The target is a YhcH/YjgK/YiaL family protein from Paenibacillus. Its site combines strands with neighbouring loops, and the binder is a 122-residue nanobody.

Target sequence: MMLGWLADASGRTEYAGIEEALAALKSLAADDWPEGKTVIDGDRLYATVMKATGKLADGLPAEAHERYIDVHLLLEGEETIGWSPRREPIPLVKPYDEETDYLLAAPASDEVMLQLSPGMFAAFYPWDLHRPGLGEGGALRKAVVKLRIDN

Starting nanobody: QVQLQESGGGSVQAGGSLTLSCAASGYTFSDLVFGWFRQAPGKENEGVAAILVKYNYPTYADSVKGRFTISRDNAKDTVYLRMNSLKPEDTAIYYCASARLRGGFLNILEYWGQGTQVTVSS

This is the structural model for those sequences.
């Protein structure tokens, strides 16, 4: 898991594994954040920009992916993302499904709350359980970049 | 397009019960996530209950735990909110909301109903 500011991310070696995802976010910024899915490189690299008028609930499960790195960028509003390490035994709600590239797990008791401000990103690898869309507040706008992990 | 139709709102006295319904169309019901929200005058929109339909996985706000029950009826493509032991502070417009079950956006709602009034008198 990585945290940072998009504006400060250029040339930093600690972000080496996600440089393409960060470049995609900067390209979307130059296009004024087009809503919906933007394909950058087929199914290897794409982004989705969405507005939300509300948040569903604080009790929904965490998710993890196996084929993609998720990079979440907050554009407007407030978002808290719950993070925990993927450790056995995983309290599965939904086992991993190759077609959707996610599993769902009950929230971990040792979950860490990541509070994002507009312009902050959080990157999640397959060993990261994450629960987006937590916390108080209503409307938000965010981008999620999917970067496929090469074998 | 997912379309949501709410029903079951009305007026009751404190301690009473109501059941709200949310019928869905335009997408596979089992692949939806549903939420019930409420907004009282001068208050922020509050998530009350939610359900992952496919896994029958419900969750509740602390303010309604033990009093409210969210459930699904896969045969009618409908989600219910059974509200028991109602209090005056439960007075609000209640909204059904939904999203497609997909990773990365699980808690970000896509579709909203128009709302139904619930009034709980002392």
């Amino acid at each position: 898991m990585m945290l940072g500011w998009l504006a400060d991310a250029s040339g930093r070696t600690e972000y080496a594994g996600i440089e393409e995802a960060l470049a995609a976010l900067k390209s979307l910024a130059a296009d004024d954040w087009p809503e919906g899915k933007t394909v950058i490189d087929g199914d290897r690299l794409y982004a989705t920009v969405m507005k939300a008028t509300g948040k569903l609930a604080d009790g929904l499960p965490a998710e993890a992916h196996e084929r993609y790195i998720d990079v979440h960028l907050l554009l407007e509003g407030e978002e808290t993302i719950g993070w925990s390490p993927r450790r056995e035994p995983i309290p599965l709600v939904k086992p991993y499904d190759e077609e959707t590239d996610y599993l769902l797990a009950a929230p971990a008791s040792d979950e860490v709350m990541l509070q994002l401000s507009p312009g902050m990103f959080a990157a999640f690898y397959p060993w990261d359980l994450h629960r987006p869309g937590l916390g108080e507040g209503g409307a938000l706008r965010k981008a999620v970049v999917k970067l496929r992990i090469d074998n | 397009q997912v379309q949501l139709q709410e029903s079951g709102g009305g007026s009751v006295q404190a301690g009473g019960s109501l059941t709200l319904s949310c019928a869905a169309s335009g997408y596979t019901f089992s692949d939806l996530v549903f939420g019930w929200f409420r907004q009282a005058p001068g208050k922020e929109n509050e998530g009350v209950a939610a359900i992952l339909v496919k896994y029958n996985y419900p969750t509740y706000a602390d303010s309604v735990k033990g009093r409210f029950t969210i459930s699904r009826d896969n045969a009618k493509d409908t989600v219910y909110l059974r509200m028991n032991s109602l209090k005056p502070e439960d007075t609000a417009i209640y909204y059904c909301a939904s999203a497609r079950l997909r990773g990365g956006f699980l808690n970000i709602l896509e579709y909203w109903g128009q709302g139904t009034q619930v009034t709980v008198s002392s």

The site includes the target loop from G54 to P61, nearby strand residues such as M50, A52 and T53, and loops around V93 and G133. Numbering is sequential along each chain, not by an antibody scheme.

All structures and outcomes come from computational prediction, with nothing measured in a lab. Each round makes one substitution in the template, the best nanobody so far.

## Round 1: Y57W

Q: Binder Y57, in CDR2, rests against target P61 and V93. What does tryptophan do here?

A: It ranks worse, so the template stays. W57 adds target A106 and a hydrogen bond to the G59 backbone, but binder N107 loses its hydrogen bonds to target L56. In this template, accommodating the larger ring may disturb CDR3.

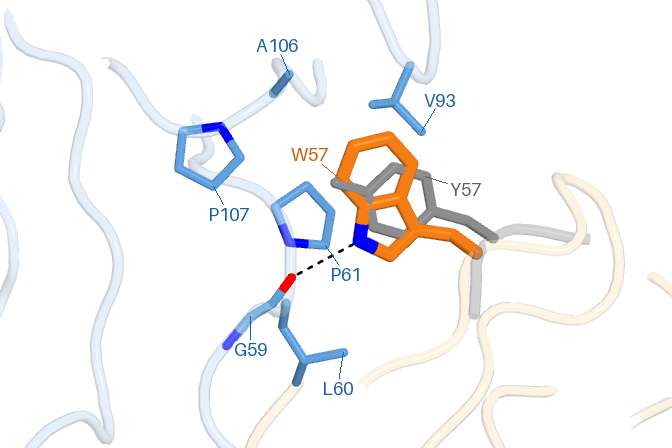
Y57W, with the old side chain gray, the new one orange, and target residues including G59, P61, V93 and A106 blue. Here and below, any dashes link polar atoms that lie close in one sampled model; the text follows the consensus of the predictions, so the two can differ.

## Round 2: G35I

Q: Binder G35, in CDR1, only grazes target L56. What if it becomes isoleucine?

A: Predicted binding is about the same, and glycine stays. I35 just brushes target L56 and L60. The pose shifts, gaining hydrogen bonds elsewhere while binder V33 and F37 leave target L56, so gains and losses may cancel.

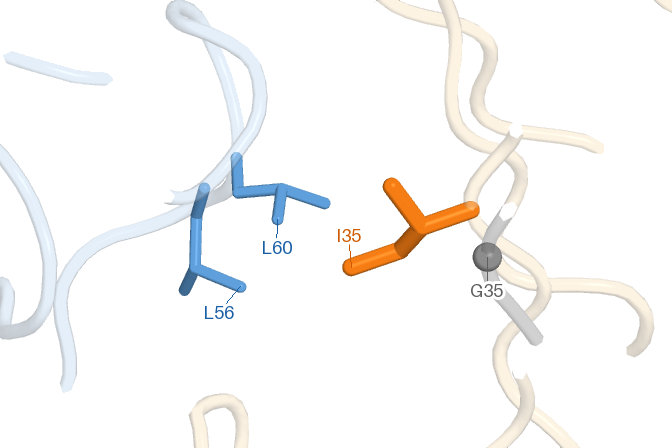
G35I beside target L56 and L60.

## Round 3: T59N

Q: Binder T59, in CDR2, lies against target G59. How does asparagine fare?

A: It underperforms in silico and is dropped. N59 reaches target A57 and hydrogen-bonds to the G59 backbone, but binder N107 loses its bonds to target L56 and A57 while gaining one to P132. The lost bonds probably matter more than their replacements.

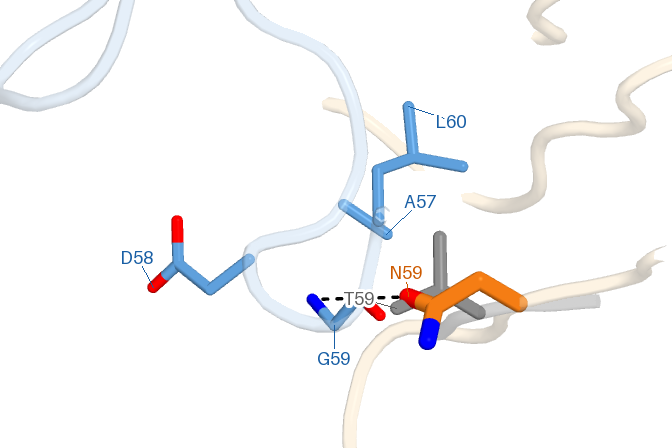
T59N with target A57, D58, G59 and L60.

## Round 4: L109I

Q: Binder L109, in CDR3, contacts target L56. What happens with its isomer, isoleucine?

A: L109I is predicted to improve binding and enters the template. I109 touches target G54, K55 and L56 and forms a backbone-to-backbone hydrogen bond with G54, while binder R102 meets target M50. Branching next to the backbone favors an extended chain, which may help this pairing.

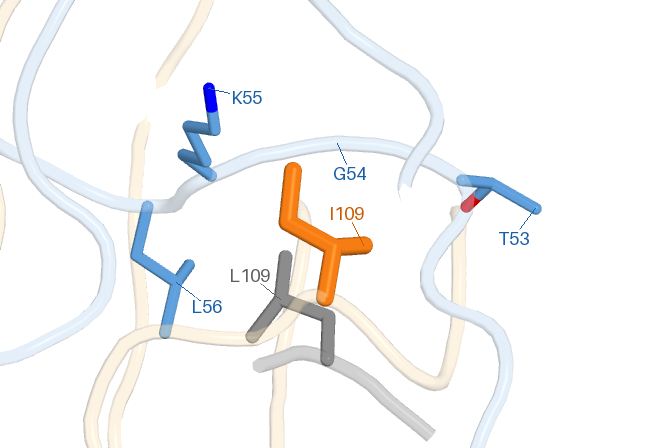
L109I alongside target T53, G54, K55 and L56.

## Round 5: L52F

Q: Binder L52, in CDR2, sits against target L60 and P61. What follows from placing phenylalanine here?

A: Predicted binding is far weaker, and leucine stays. F52 keeps both partners and adds target L104, so the contacts do not explain the drop. The rigid ring may simply fit this space poorly.

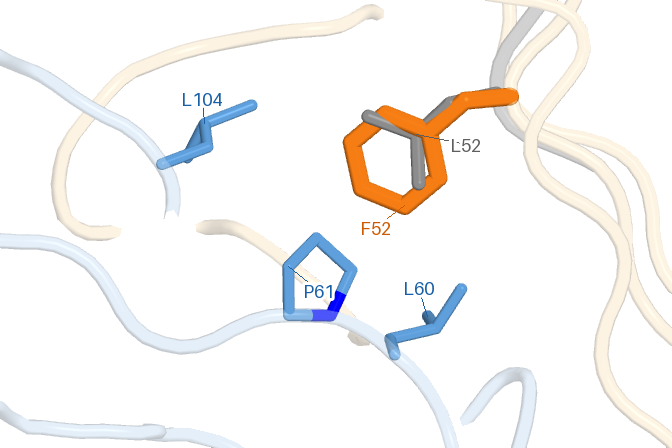
L52F near target L60, P61 and L104.

## Round 6: L101P

Q: Binder L101, in CDR3, has only marginal contact with target Y102 and L104. What does proline change?

A: The variant ranks far worse and is discarded. P101 grazes just target Y102, and contacts vanish elsewhere, including binder L52 with target L60 and the hydrogen bond from binder N107 to target A57. Proline restricts the backbone and likely distorts CDR3.

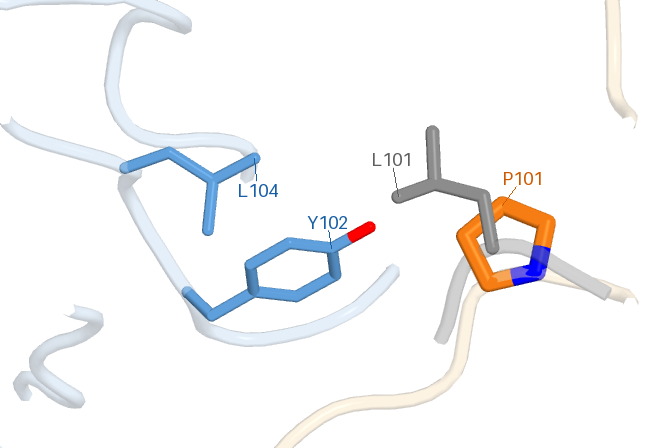
L101P with target Y102 and L104.

## Round 7: A97P

Q: Binder A97, at the start of CDR3, scarcely reaches target L56. How does proline do at this position?

A: It ranks about level, leaving the template unchanged. P97 makes fuller contact with target L56, while binder R102 loses target M50. The base of the loop seems to accept proline without benefiting from it.

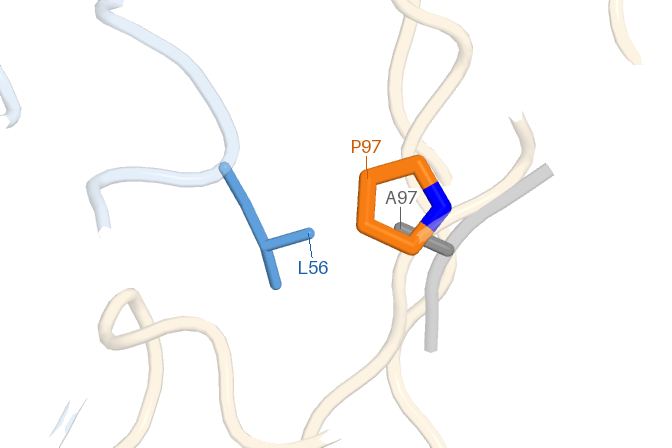
A97P next to target L56.

## Round 8: I108F

Q: In the template, binder I108 of CDR3 leans on target A52. What if it becomes phenylalanine?

A: Predicted binding is far stronger, and I108F joins L109I in the template. The ring touches target M50, A52, P132, G133, L140 and K142. It probably covers this largely nonpolar patch more fully than isoleucine can.

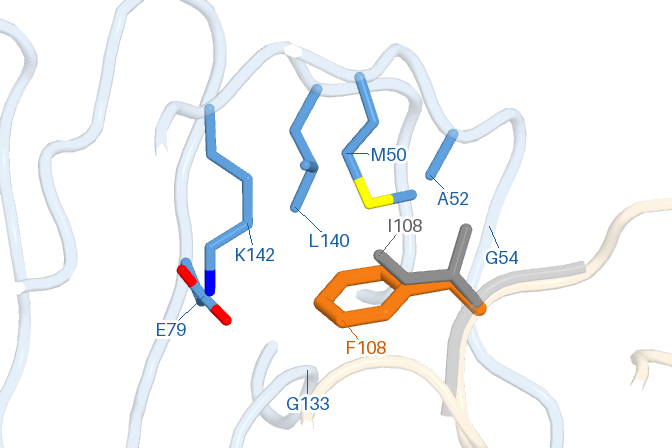
I108F among target residues including M50, A52, G133, L140 and K142.

## Round 9: Y55D

Q: Binder Y55, in CDR2, lies across target V93, K94 and L104. What is the effect of aspartate?

A: It is predicted to impair binding, so tyrosine stays. D55 retains only target K94. A negative charge can suit a neighbouring lysine, but here it apparently cannot replace the ring's nonpolar packing.

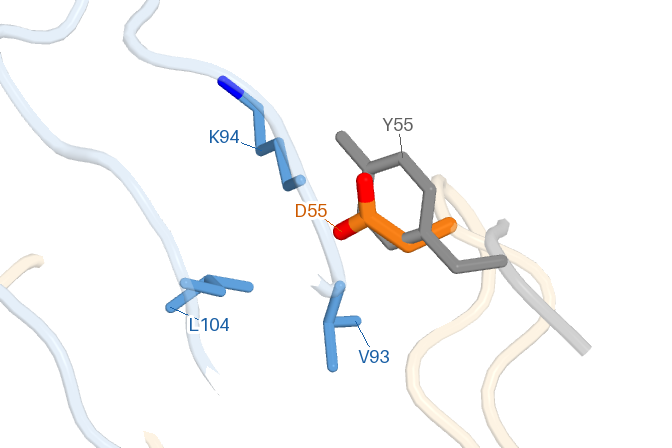
Y55D with target V93, K94 and L104.

## Round 10: F34W

Q: Binder F34, in CDR1, makes only glancing contact with target L56. How does tryptophan compare?

A: It underperforms in silico by a wide margin and is dropped. W34 remains peripheral, yet binder N107 loses its backbone pairing with target L56 and binder F108 loses target P132. The extra bulk may upset the nanobody's own packing and move CDR3.

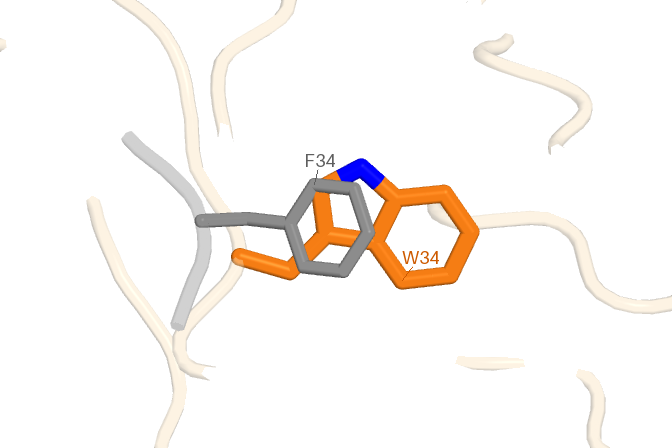
F34W, with no target residue close enough to be drawn.

## Round 11: T59K

Q: Binder T59 still touches target G59. What does lysine do there?

A: Predicted binding is essentially unchanged, and threonine stays. K59 likewise contacts only target G59, suggesting that its length and charge add little. Among changes elsewhere, binder I109 switches its backbone hydrogen bond from target G54 to T53.

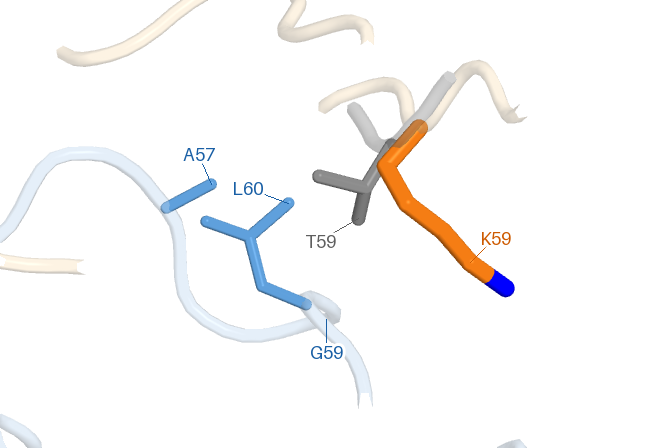
T59K near target A57, G59 and L60.

## Round 12: Y57W

Q: Binder Y57 contacts target P61 and V93. How does tryptophan fare in a template carrying L109I and I108F?

A: It outperforms the template in silico and is carried forward. W57 keeps both partners and adds target G59, L60, A106 and P107. Unlike in round 1, binder N107 retains its hydrogen bonds to target L56. The revised CDR3 may hold its place well enough for the broader ring to pay off.

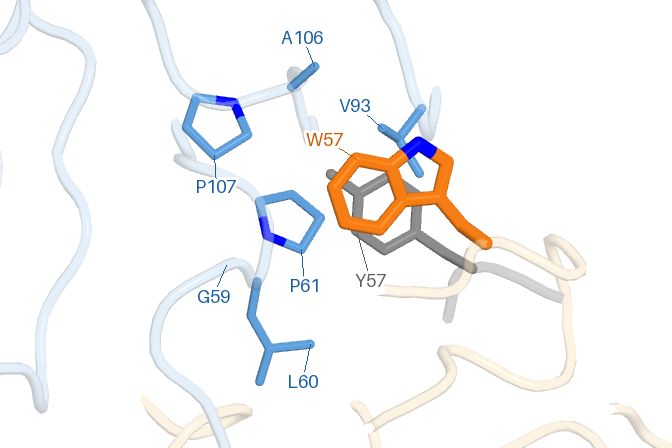
Y57W with target G59, L60, P61, V93, A106 and P107.

## Round 13: Y55S

Q: Binder Y55 now rests on target V93 and K94. What happens with serine?

A: The variant ranks worse and is set aside. S55 touches target V93 and hydrogen-bonds to its backbone but loses K94. As with aspartate, a small polar group seems a poor exchange for the aromatic surface.

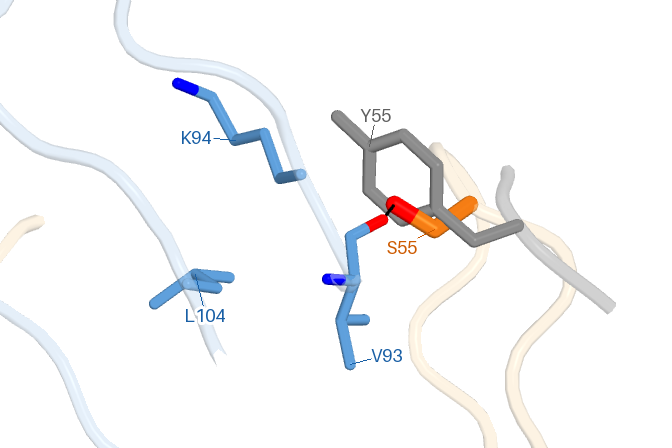
Y55S beside target V93, K94 and L104.

## Round 14: N107Y

Q: Binder N107, in CDR3, hydrogen-bonds to the backbone of target L56, A57 and G133 and touches K55 and L60. What if it becomes tyrosine?

A: This is predicted to impair binding greatly, so asparagine stays. Y107 keeps the backbone pairing with target L56 and bonds to P61 and E63, but the original side-chain hydrogen bonds disappear. Asparagine's compact amide, both donor and acceptor, probably bridges the target loops in a way tyrosine cannot.

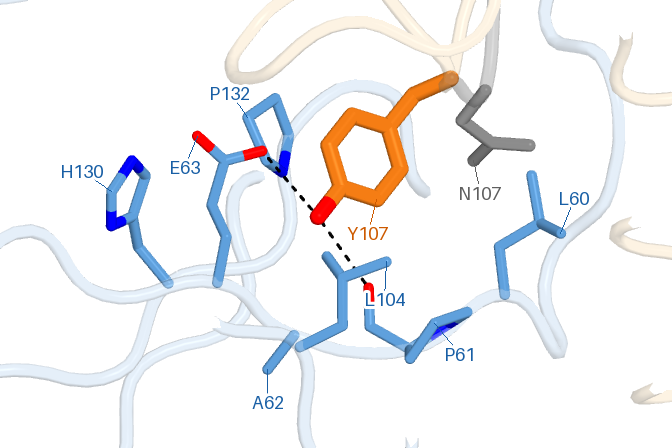
N107Y among target residues including L60, P61, E63 and P132.

## Round 15: L52A

Q: Binder L52 still meets target L60 and P61. How does alanine compare?

A: It ranks far worse, and leucine is retained. The variant has no reliably predicted placement, so its contacts cannot be read. Together with L52F, this suggests that the position needs a nonpolar side chain of about leucine's size and shape.

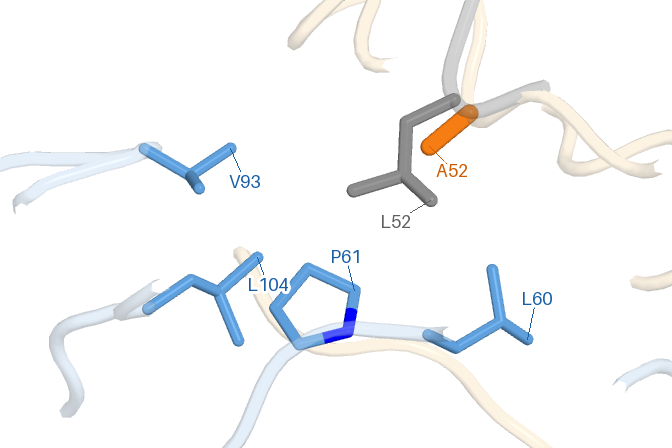
L52A laid onto the template's pose, with target L60, P61, V93 and L104.

## Round 16: I109M

Q: Binder I109 pairs its backbone with that of target T53 and touches target K55 and L56. What does methionine do?

A: Predicted binding is much weaker, and isoleucine stays. The pose shifts, M109 keeps only target L56, and binder N107 also loses its backbone pairing. Like leucine, methionine lacks a branch next to the backbone, which may leave this stretch less well aligned with the target.

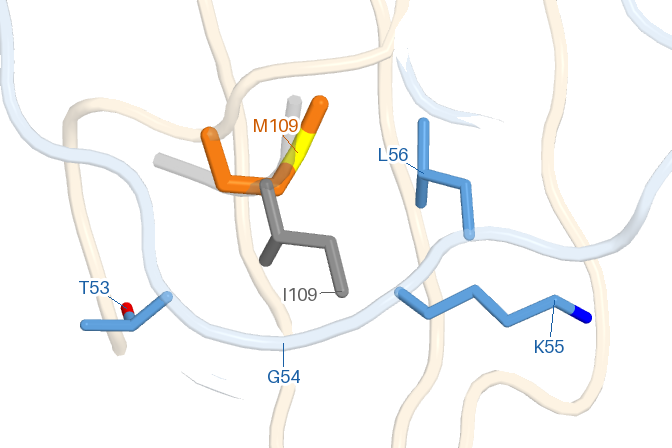
I109M alongside target T53, G54, K55 and L56.

## The resulting design

The best design carries Y57W, I108F and L109I. It ranks far better than the starting nanobody, and its interface is predicted with confidence.

Final nanobody: QVQLQESGGGSVQAGGSLTLSCAASGYTFSDLVFGWFRQAPGKENEGVAAILVKYNWPTYADSVKGRFTISRDNAKDTVYLRMNSLKPEDTAIYYCASARLRGGFLNFIEYWGQGTQVTVSS

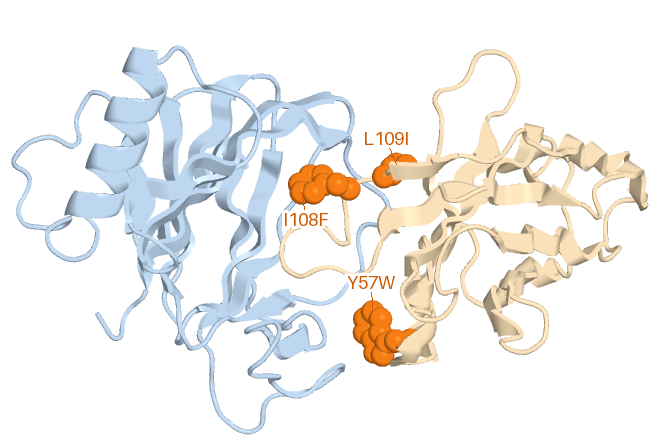
The whole final complex, with the target pale blue, the binder pale orange and the side chains that differ from the start as orange spheres.

## What this target wants

The predictions favor a CDR3 that runs along the target backbone from T53 to A57. Binder position 107 does best with asparagine, which links target L56 and A57 to G133. Position 108 favors phenylalanine against target A52, P132 and G133. Position 109 favors isoleucine over leucine or methionine, with its backbone paired to the target's.

In CDR2, they favor a medium-sized leucine at binder position 52 against target L60 and P61, and an aromatic ring at binder position 55 over target V93 and K94. Tryptophan at binder position 57 helps with the two CDR3 substitutions present, but hurts in the starting design. Binder V33 and F37 on target L56, binder G104 on target E63 and binder F105 on target M50 also form part of the interface, though no round tests them.

The predictions argue against small polar residues at binder position 55, phenylalanine or alanine at 52, proline at 101 and tryptophan at 34, even though the last two positions hardly meet the target. New hydrogen bonds deserve caution when they come at the expense of those made by binder N107.